# What a binder needs around an exposed phenylalanine on an amidase

The most distinctive residue of this site is a phenylalanine in a loop, and much of the starting interface gathers around it. The target is N-acetylmuramoyl-L-alanine amidase from Alphaproteobacteria, an enzyme family that cuts the link between sugar and peptide in bacterial cell walls. The binder is a 77-residue minibinder.

Every structure and every outcome here is computed: the binding calls come from scoring predicted interfaces, not from measurements.

Target sequence: MKIITGKHSPNFNDRKSHIDIIVIHYTGMKSEHEALDHLCNKSSKVSSHYLINFLGGIYSLVDEEKRAWHAGVSCWNGDNDINSSSIGIELENPGHDFGYKPFTNPQMVSLESLIRYLISKYNIPLHNIVGHSDIAPLRKKDPGELFDWKRLAKKNLSIWPKKSSVNPFNNICIGEKSKSVLEVQEALSDIGYKINKDGYFGNETQLVLKAFQRRFGSGKFDGYFDNITGMLIHSIKSLTKI

Starting binder: MSKLPPGNYTLTIWVEKGEDHLNIKLEDEDGNLIPLTQKPLSDDIPVEESVDMVIKTVAEYYGIKNLKVKVDLKGLQ

Predicted complex (target, then binder):
Amino acid sequence: MKIITGKHSPNFNDRKSHIDIIVIHYTGMKSEHEALDHLCNKSSKVSSHYLINFLGGIYSLVDEEKRAWHAGVSCWNGDNDINSSSIGIELENPGHDFGYKPFTNPQMVSLESLIRYLISKYNIPLHNIVGHSDIAPLRKKDPGELFDWKRLAKKNLSIWPKKSSVNPFNNICIGEKSKSVLEVQEALSDIGYKINKDGYFGNETQLVLKAFQRRFGSGKFDGYFDNITGMLIHSIKSLTKI
Amino acid sequence: MSKLPPGNYTLTIWVEKGEDHLNIKLEDEDGNLIPLTQKPLSDDIPVEESVDMVIKTVAEYYGIKNLKVKVDLKGLQ
């Protein structure tokens, strides 16, 4: 794994917690040059530890020991300072605003090597390899539905739901207030999502379900609850108990 | 945008003597440079395989149908 040298971001401060999370982003910009300029410009007030361009080139922009400014307002497993507890990796991709497309094979090969290195170095649990949309589901979509989480899981670099899982949840509908909604909210919270456990299936619950489905739901991510979504939530929850 | 207009493009890939990376540029018919980057050479992958990956990836990423490729690896000799 070789790093492209000569690019550094000034946008960092000291960490307040251990590194135990990897957050995958996309750049959401038209080019590598624009993304690097943005991430390395002091006035942007944003950064990441790594950027992987569409050819699989890896930039190290912020020292791993330092807190990069990539997560924004976010939460995972009750941790509200994800910048401090995580490594941020940006994948060059135009994103949903500028012509969202599949990630390239060279990008995924480089990402796999980088994640393997980071997991080994920091003893990061596989369920803490997450997307920006997982830690900030109300405001972010990245890395998005074309990111191949299953490919990572096959290499023991993430988690993926098991086939033939049971759905223990009752069906729930948008607008419903019930114990059944509360049970789904509690399961999403146990996985790591910030969600109000108020038993009301409103916009917040729909957006969290949408983020979950975007990652694990084979192309359907409308934020509606169905039998398949319940099976997937149950399966993923069982993988995160450790 | 990431997809380029239909047209003829030239991809140039070279290694300078003493460098450990591929230099890569993409030009349209008018010679206007579409900025690309460098790809570090790997000890684990033959350089010819790295060149083929770059060509394939550039063509697919930009949706280029007519790509002329120039490769100069003399810097590795």
């Amino acid at each position: 794994m070789k790093i492209i040298t000569g690019k550094h971001s000034p946008n960092f401060n000291d960490r307040k917690s251990h590194i135990d999370i990897i957050v995958i982003h996309y750049t959401g910009m038209k080019s590598e040059h624009e993304a690097l300029d943005h991430l390395c410009n002091k006035s942007s007030k944003v950064s990441s530890h790594y950027l992987i361009n569409f050819l699989g080139g890896i930039y190290s922009l912020v020292d791993e020991e330092k807190r990069a400014w990539h997560a924004g307002v976010s939460c995972w497993n009750g941790d509200n300072d994800i910048n401090s507890s995580s490594i941020g990796i940006e994948l060059e991709n135009p994103g949903h605003d500028f012509g969202y497309k599949p990630f390239t094979n060279p990008q995924m090969v480089s990402l796999e090597s980088l994640i393997r290195y980071l997991i080994s170095k920091y003893n990061i649990p596989l369920h803490n390899i997450v997307g920006h949309s997982d830690i900030a589901p109300l405001r972010k979509k990245d890395p998005g539905e074309l990111f191949d989480w299953k490919r990572l899981a096959k290499k023991n670099l993430s988690i993926w739901p098991k086939k033939s899982s049971v759905n223990p949840f009752n069906n729930i509908c948008i607008g419903e207030k019930s114990k059944s909604v509360l049970e789904v909210q509690e399961a999403l919270s146990d996985i790591g999502y910030k969600i109000n456990k108020d038993g009301y299936f409103g916009n917040e619950t729909q957006l969290v379900l949408k983020a979950f489905q975007r990652r694990f739901g084979s192309g359907k991510f409308d934020g509606y609850f169905d039998n398949i979504t319940g099976m997937l939530i149950h399966s993923i929850k069982s993988l995160t108990k450790i | 945008m990431s997809k380029l207009p239909p047209g003829n493009y030239t991809l140039t890939i070279w290694v300078e003597k003493g460098e450990d990376h591929l230099n890569i540029k993409l030009e349209d018919e008018d010679g206007n440079l579409i900025p690309l980057t460098q790809k570090p050479l790997s000890d684990d992958i033959p350089v010819e395989e790295s060149v083929d990956m770059v060509i394939k990836t550039v063509a697919e990423y930009y949706g280029i149908k007519n790509l002329k490729v120039k490769v100069d690896l003399k810097g590795l000799q």

The phenylalanine is the target's F54. The binder's L36, T57, V58, Y61 and Y62 all pack against it. Y61 also reaches the target's K101 and T104, and its backbone hydrogen-bonds to K101. On the binder's third strand, T37 hydrogen-bonds to the target's E32, the side chain of K39 hydrogen-bonds to the backbone of L55, and P40 sits against K2 and I4. Each design below is compared with the running best at that point.

## P to A at position 40, L to M at position 41

P40 packs against the target's K2 and I4, while L41, in the loop just after it, only grazes K2. Making both edits is predicted to weaken binding to the target. The model gives no reliable placement for either new side chain. Alanine is smaller than proline, so lost packing is a plausible reason, but the two edits can't be separated. The starting design remains the running best.

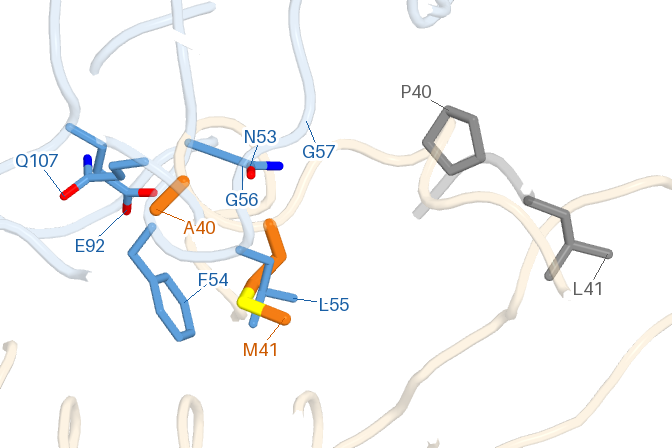
P to A at position 40 and L to M at position 41, laid onto the earlier design's pose, with old side chains gray, new ones orange and target residues N53, F54, L55, G56, G57, E92 and Q107 blue. Here and below, any dashes link polar atoms that lie close in one sampled model; some don't hold up in repeat predictions, and the text doesn't count them.

## L to M at position 36, Y to W at position 62

Both old residues pack on the target's F54, L36 from the strand and Y62 from the helix. With these edits, the overall complex seems just as tightly bound, as far as the prediction can tell. M36 keeps its packing on F54, and W62 makes only slight contact with F54 and K101. All four side chains are largely nonpolar or aromatic, which may be why little changes. The edits aren't carried forward.

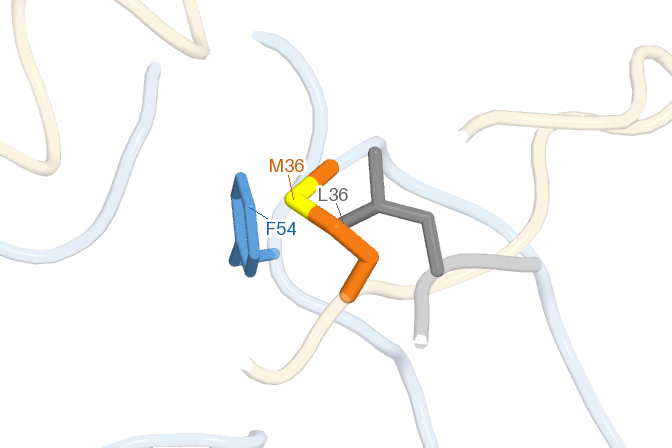
L to M at position 36, beside the target's F54.

## K to L at position 39

K39 uses its side chain to hydrogen-bond to the backbone of the target's L55. Following this edit, the binder–target complex shows much improved predicted binding. L39 gives up that bond and lightly touches L55, G56 and G57. A likely reason is that an uncharged, nonpolar side chain suits the surface near L55 better than a lysine does. L39 is carried forward in the new running best.

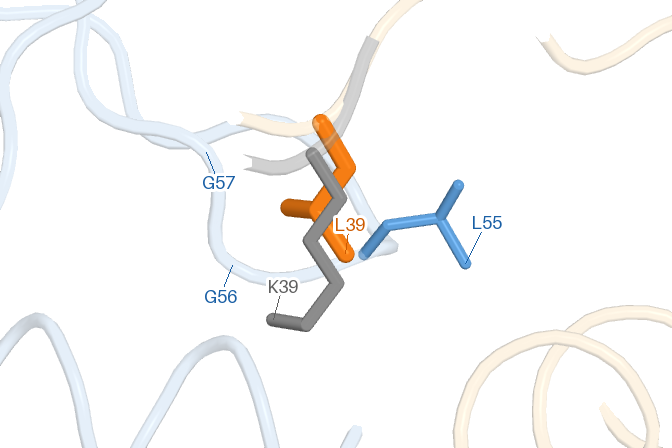
K to L at position 39, with the target's L55, G56 and G57.

## P to W at position 40, Y to V at position 61

P40 packs on the target's K2 and I4. Y61 packs on F54, K101 and T104, and its backbone hydrogen-bonds to K101. Change: both edits together. Predicted effect on the binder's hold on the target: much looser. Neither new residue can be placed with confidence. Tryptophan is far bulkier than proline, and valine lacks tyrosine's ring, so either could be responsible. The running best stands.

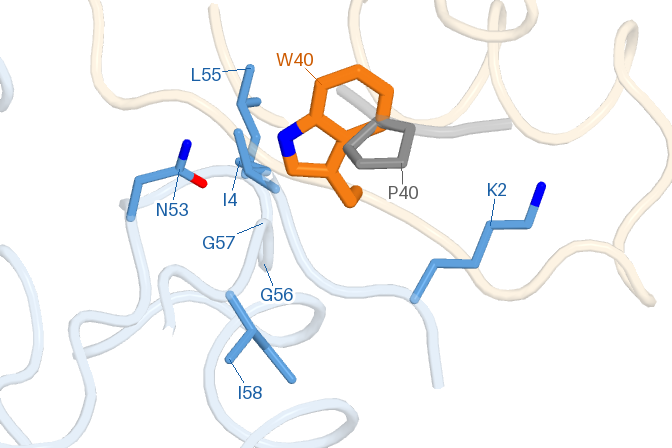
P to W at position 40, laid onto the earlier design's pose, with the target's K2, I4, N53, L55, G56, G57 and I58.

## K to L at position 3, L to R at position 39

K3 lightly touches the target's K101, and L39 lightly touches L55, G56 and G57. Binding was evaluated computationally for this pair, which badly hurts it in the prediction. L3 still only brushes K101. R39 regains a side-chain hydrogen bond to the backbone of L55, yet that doesn't rescue the design. Putting a positive charge back at position 39 may be the cost, though L3 could contribute. Nothing is kept.

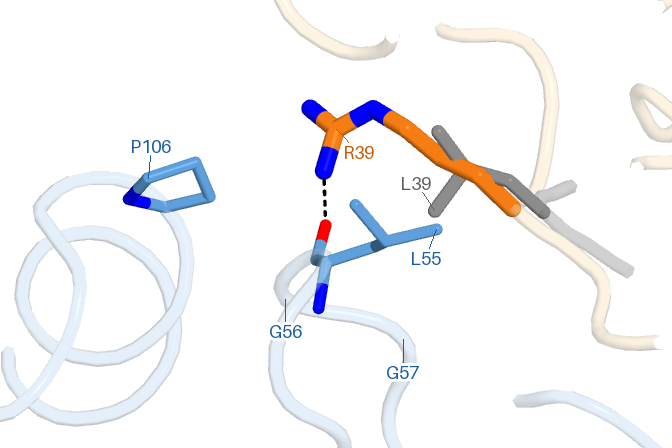
L to R at position 39, with the target's L55, G56, G57 and P106.

## Y to E at position 61

Y61 packs on the target's F54, K101 and T104, with a backbone hydrogen bond to K101. This single edit is predicted to weaken binding to the target severely. No dependable contacts can be read for E61. Glutamate could in principle pair with K101, but it has no aromatic ring to set against F54, and that loss probably matters more. Y61 stays in the running best.

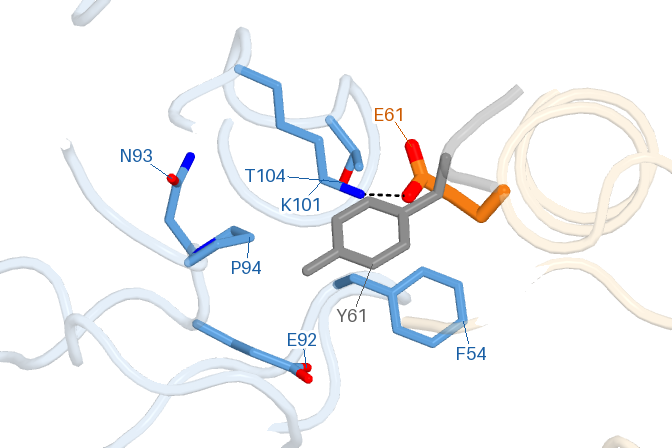
Y to E at position 61, with the target's F54, E92, N93, P94, K101 and T104.

## T to H at position 37, V to L at position 54, T to I at position 57

T37 hydrogen-bonds to the target's E32, V54 lightly touches L55, and T57 packs on F54, L55, T104 and P106. With all three edits, the overall complex seems far more loosely bound in the model. None of the new side chains has a trustworthy position. T57 sits among four target residues, so a bulkier isoleucine may fit poorly, but nothing isolates it from the other two. The running best is unchanged.

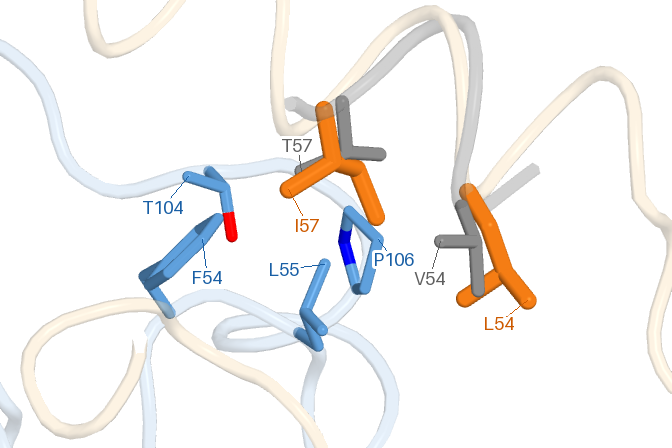
T to I at position 57 and V to L at position 54, laid onto the earlier design's pose, with the target's F54, L55, T104 and P106.

## L to F at position 39, V to L at position 54

Both old residues make light contact with the target's L55, and L39 also touches G56 and G57. Following these edits, the binder–target complex shows severely impaired predicted binding. Oddly, F39 and L54 both pack more firmly on L55 than their predecessors did. The contacts don't explain the loss. Greater bulk on both sides of L55 is one possibility. L39 and V54 remain.

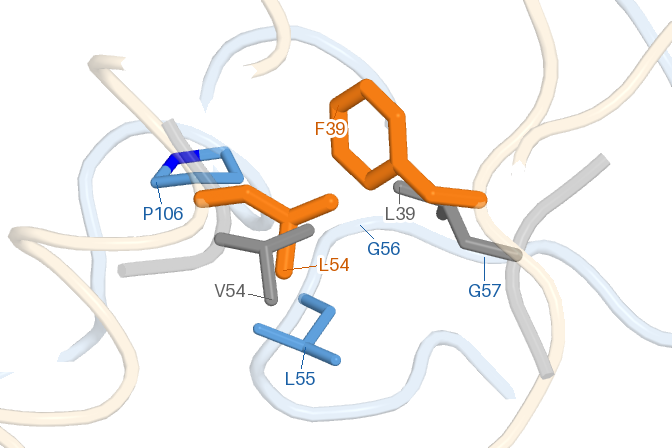
L to F at position 39 and V to L at position 54, with the target's L55, G56, G57 and P106.

## S to K at position 42, M to R at position 53

S42 lightly touches the target's K2, and M53 packs on P106. Change: both edits together. Predicted effect on the binder's hold on the target: much looser. The new side chains have no reliable placement. K42 brings a positive charge close to the positively charged K2, and R53 replaces a nonpolar side chain beside a proline; either is a reasonable suspect. Neither edit is kept.

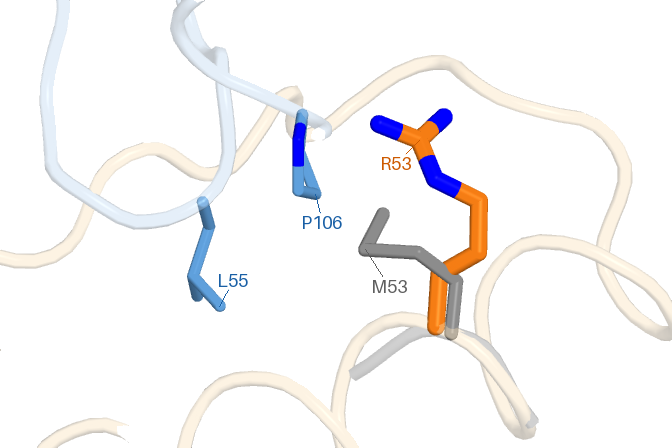
M to R at position 53, laid onto the earlier design's pose, with the target's L55 and P106.

## S to Q at position 42, E to S at position 60

S42 lightly touches the target's K2, while E60, on the helix, has no steady contact with the target. Binding was evaluated in the model for this pair, which helps it. Q42 now packs on K2, and its side chain hydrogen-bonds to K2's backbone. A longer, polar but uncharged side chain plausibly suits this spot, though S60, still without contact, may play some part. Both edits join the running best.

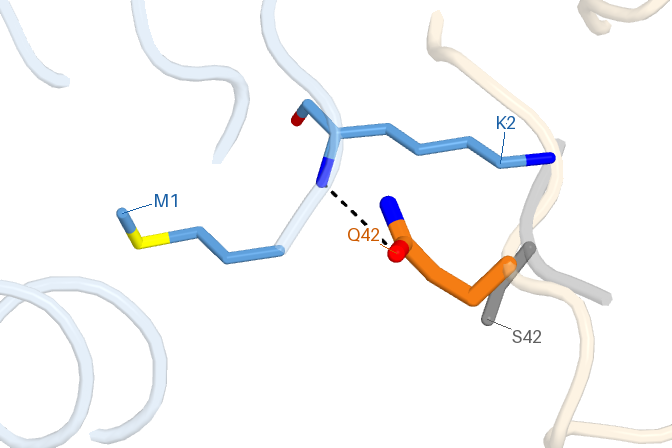
S to Q at position 42, with the target's M1 and K2.

## T to W at position 37, Y to L at position 61

T37 hydrogen-bonds to the target's E32. Y61 packs on F54 and K101 and keeps its backbone hydrogen bond to K101. Together these edits are predicted to weaken binding to the target drastically. W37 packs on E32, N53 and L55 and hydrogen-bonds to E92, but the binder's pose shifts. L61 holds only F54, while T57, V58 and Y62 all lose it. The large tryptophan may force that shift, though L61 could share the blame. The running best stays.

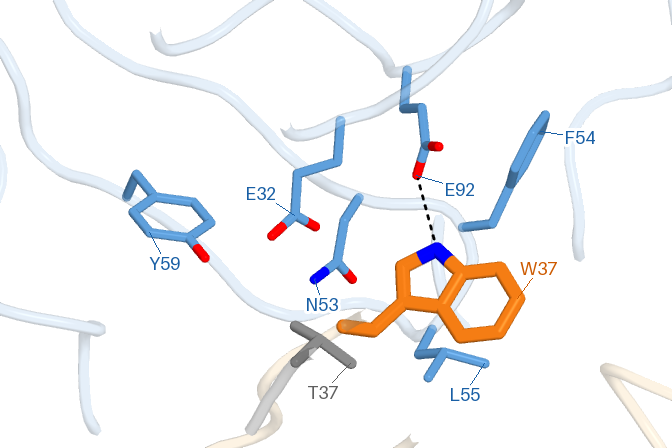
T to W at position 37, with the target's E32, N53, F54, L55, Y59 and E92.

## Y to K at position 61

Y61 again starts with its packing on the target's F54 and K101 and its backbone bond to K101. With this lone edit, the overall complex seems far more loosely bound by prediction. K61 has no confident position. It lacks an aromatic ring for F54 and carries the same charge as K101, so the poor result is unsurprising. Y61 is retained.

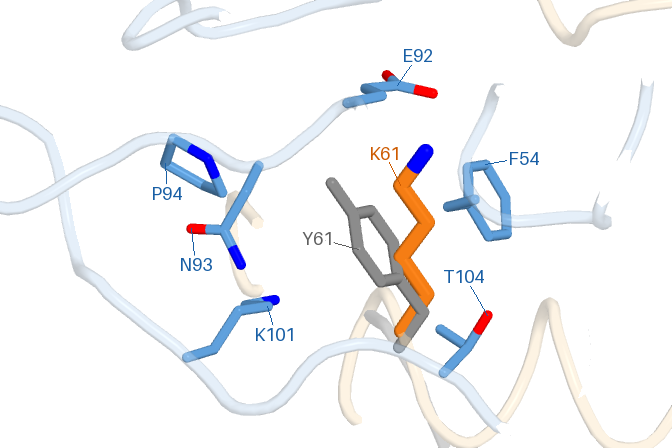
Y to K at position 61, laid onto the earlier design's pose, with the target's F54, E92, N93, P94, K101 and T104.

## H to V at position 21, P to K at position 35, S to T at position 50

None of the three old residues has a steady contact with the target. Following these edits, the binder–target complex shows improved predicted binding. K35 packs on F54 and forms salt bridges with E32 and E92. Elsewhere, D20 gains a salt bridge with K2, and P40 reaches I3. The new packing on F54 may contribute, but credit can't be divided. All three edits are carried forward.

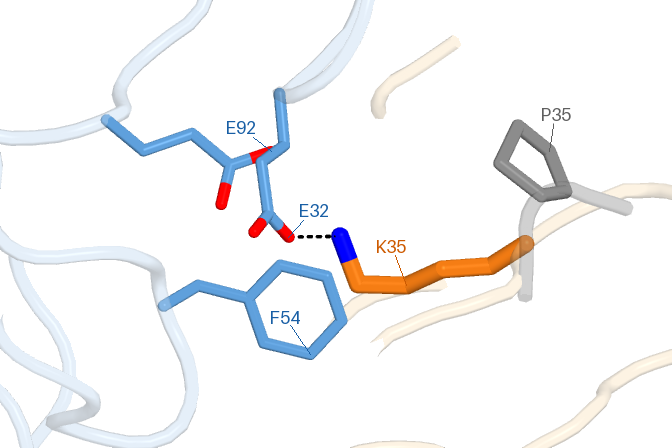
P to K at position 35, with the target's E32, F54 and E92.

## N to R at position 23, K to L at position 35

N23 has no steady target contact; K35 packs on F54 and pairs with E32 and E92. Change: both edits together. Predicted effect on the binder's hold on the target: tighter. L35 drops both salt bridges but keeps F54, and Q38 now packs on I4. This suggests that nonpolar contact with F54 can serve without the charge pairing, though R23, which touches nothing steadily, came along too. Both edits enter the running best.

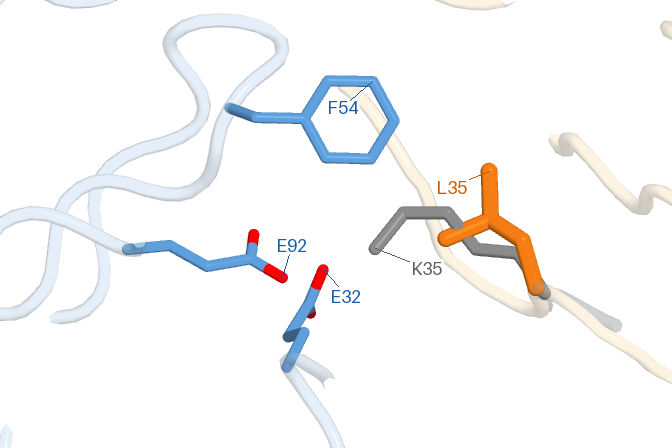
K to L at position 35, with the target's E32, F54 and E92.

## S to E at position 2, L to E at position 41, Y to D at position 61

S2 hydrogen-bonds through its backbone to the target's K101, L41 does the same to K2, and Y61 packs on F54 and K101 with its own backbone bond to K101. Binding was evaluated computationally for this trio, which hurts it badly. E2 loses its contact, and E41 keeps its backbone bond. D61 still touches F54 and gains a salt bridge with K101, while Q38 adds a backbone bond to N53. The missing aromatic ring may outweigh these gains, but the edits are confounded. None is kept.

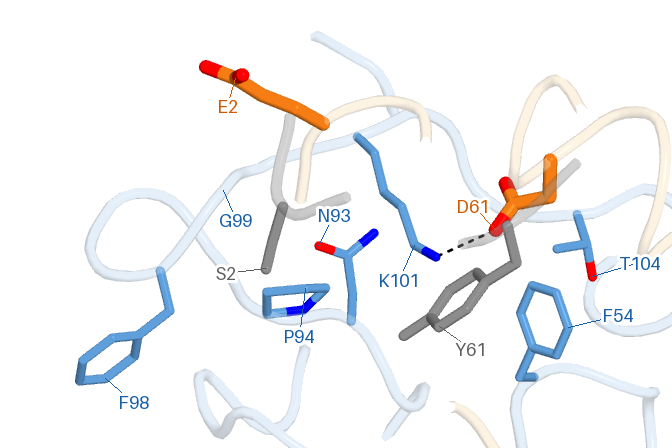
Y to D at position 61 and S to E at position 2, with the target's F54, N93, P94, F98, G99, K101 and T104.

## L to V at position 39, P to T at position 40, V to E at position 54

L39 packs on the target's L55, P40 packs on K2, I3 and I4, and V54 lightly touches L55. The three edits are predicted to weaken binding to the target greatly. No new contact can be assigned with confidence. E54 would place a charge near the nonpolar L55, a plausible problem, but the other two edits could matter as much. The running best holds.

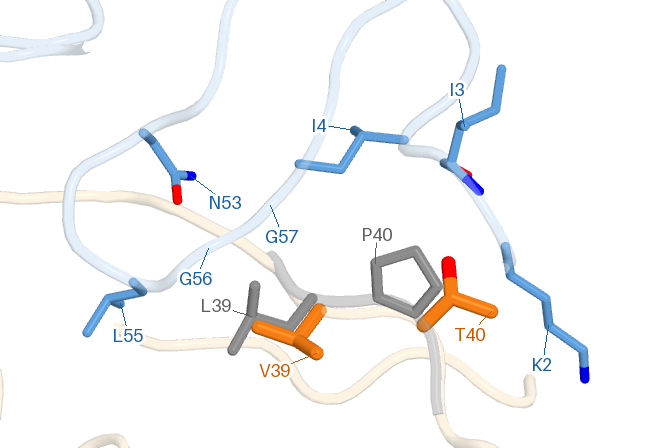
P to T at position 40 and L to V at position 39, laid onto the earlier design's pose, with the target's K2, I3, I4, N53, L55, G56 and G57.

## Q to R at position 42, M to K at position 53

Q42 packs on the target's K2 and hydrogen-bonds to its backbone; M53 packs on P106. With both edits, the overall complex seems more loosely bound in the prediction. R42 only grazes K2, and K53 has no steady contact. D20 and D43 lose their salt bridges with K2, and P40 loses I3. Added positive charge near K2 may disturb this corner, though K53 is not excluded. Neither edit is kept.

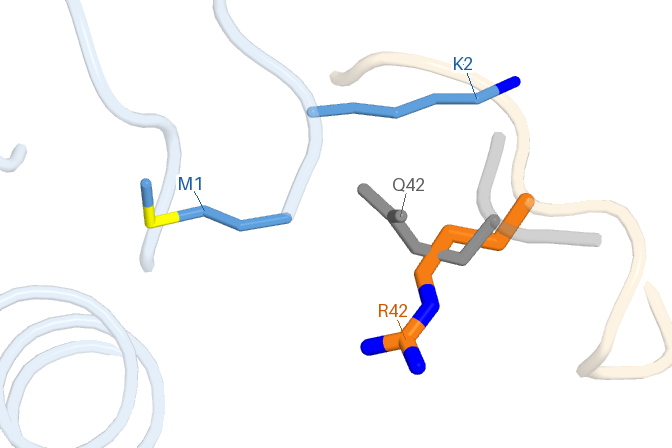
Q to R at position 42, with the target's M1 and K2.

## The overall best

The best design is the one that took in R23 and L35. It also carries V21, L39, Q42, T50 and S60, and its predicted binding is far better than the start's.

Final binder: MSKLPPGNYTLTIWVEKGEDVLRIKLEDEDGNLILLTQLPLQDDIPVEETVDMVIKTVASYYGIKNLKVKVDLKGLQ

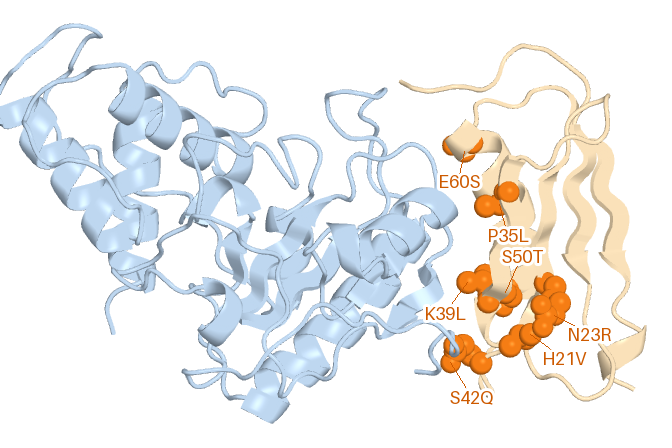
The whole final complex, target pale blue and binder pale orange, with side chains that differ from the start as orange spheres.

## What this target wants from a binder

The predictions favor an aromatic, uncharged anchor at the binder's position 61, against the target's F54 and K101. Tyrosine outperforms every replacement tried, and glutamate and lysine fail there as single edits. Around the same phenylalanine, the predictions favor nonpolar contact from position 35, while positions 36 and 62 tolerate the one paired swap tested.

Near L55, they favor leucine at position 39 over lysine. Arginine, phenylalanine and valine all appear in losing designs, but always with other edits. Proline at position 40 also looks worth keeping beside K2 and I4, with the same reservation.

Near K2, an uncharged polar glutamine at position 42 looks better than lysine or arginine, and acidic residues at 20 and 43 can pair with K2. Methionine at 53 suits P106 better than a positive charge appears to, although 42 and 53 changed together both times. Threonines at 37 and 57 are best left alone until single edits say otherwise.

The broader caution is that an added hydrogen bond or salt bridge doesn't guarantee a better prediction. What the predictions favor most clearly is keeping the tyrosine on F54 and a leucine near L55.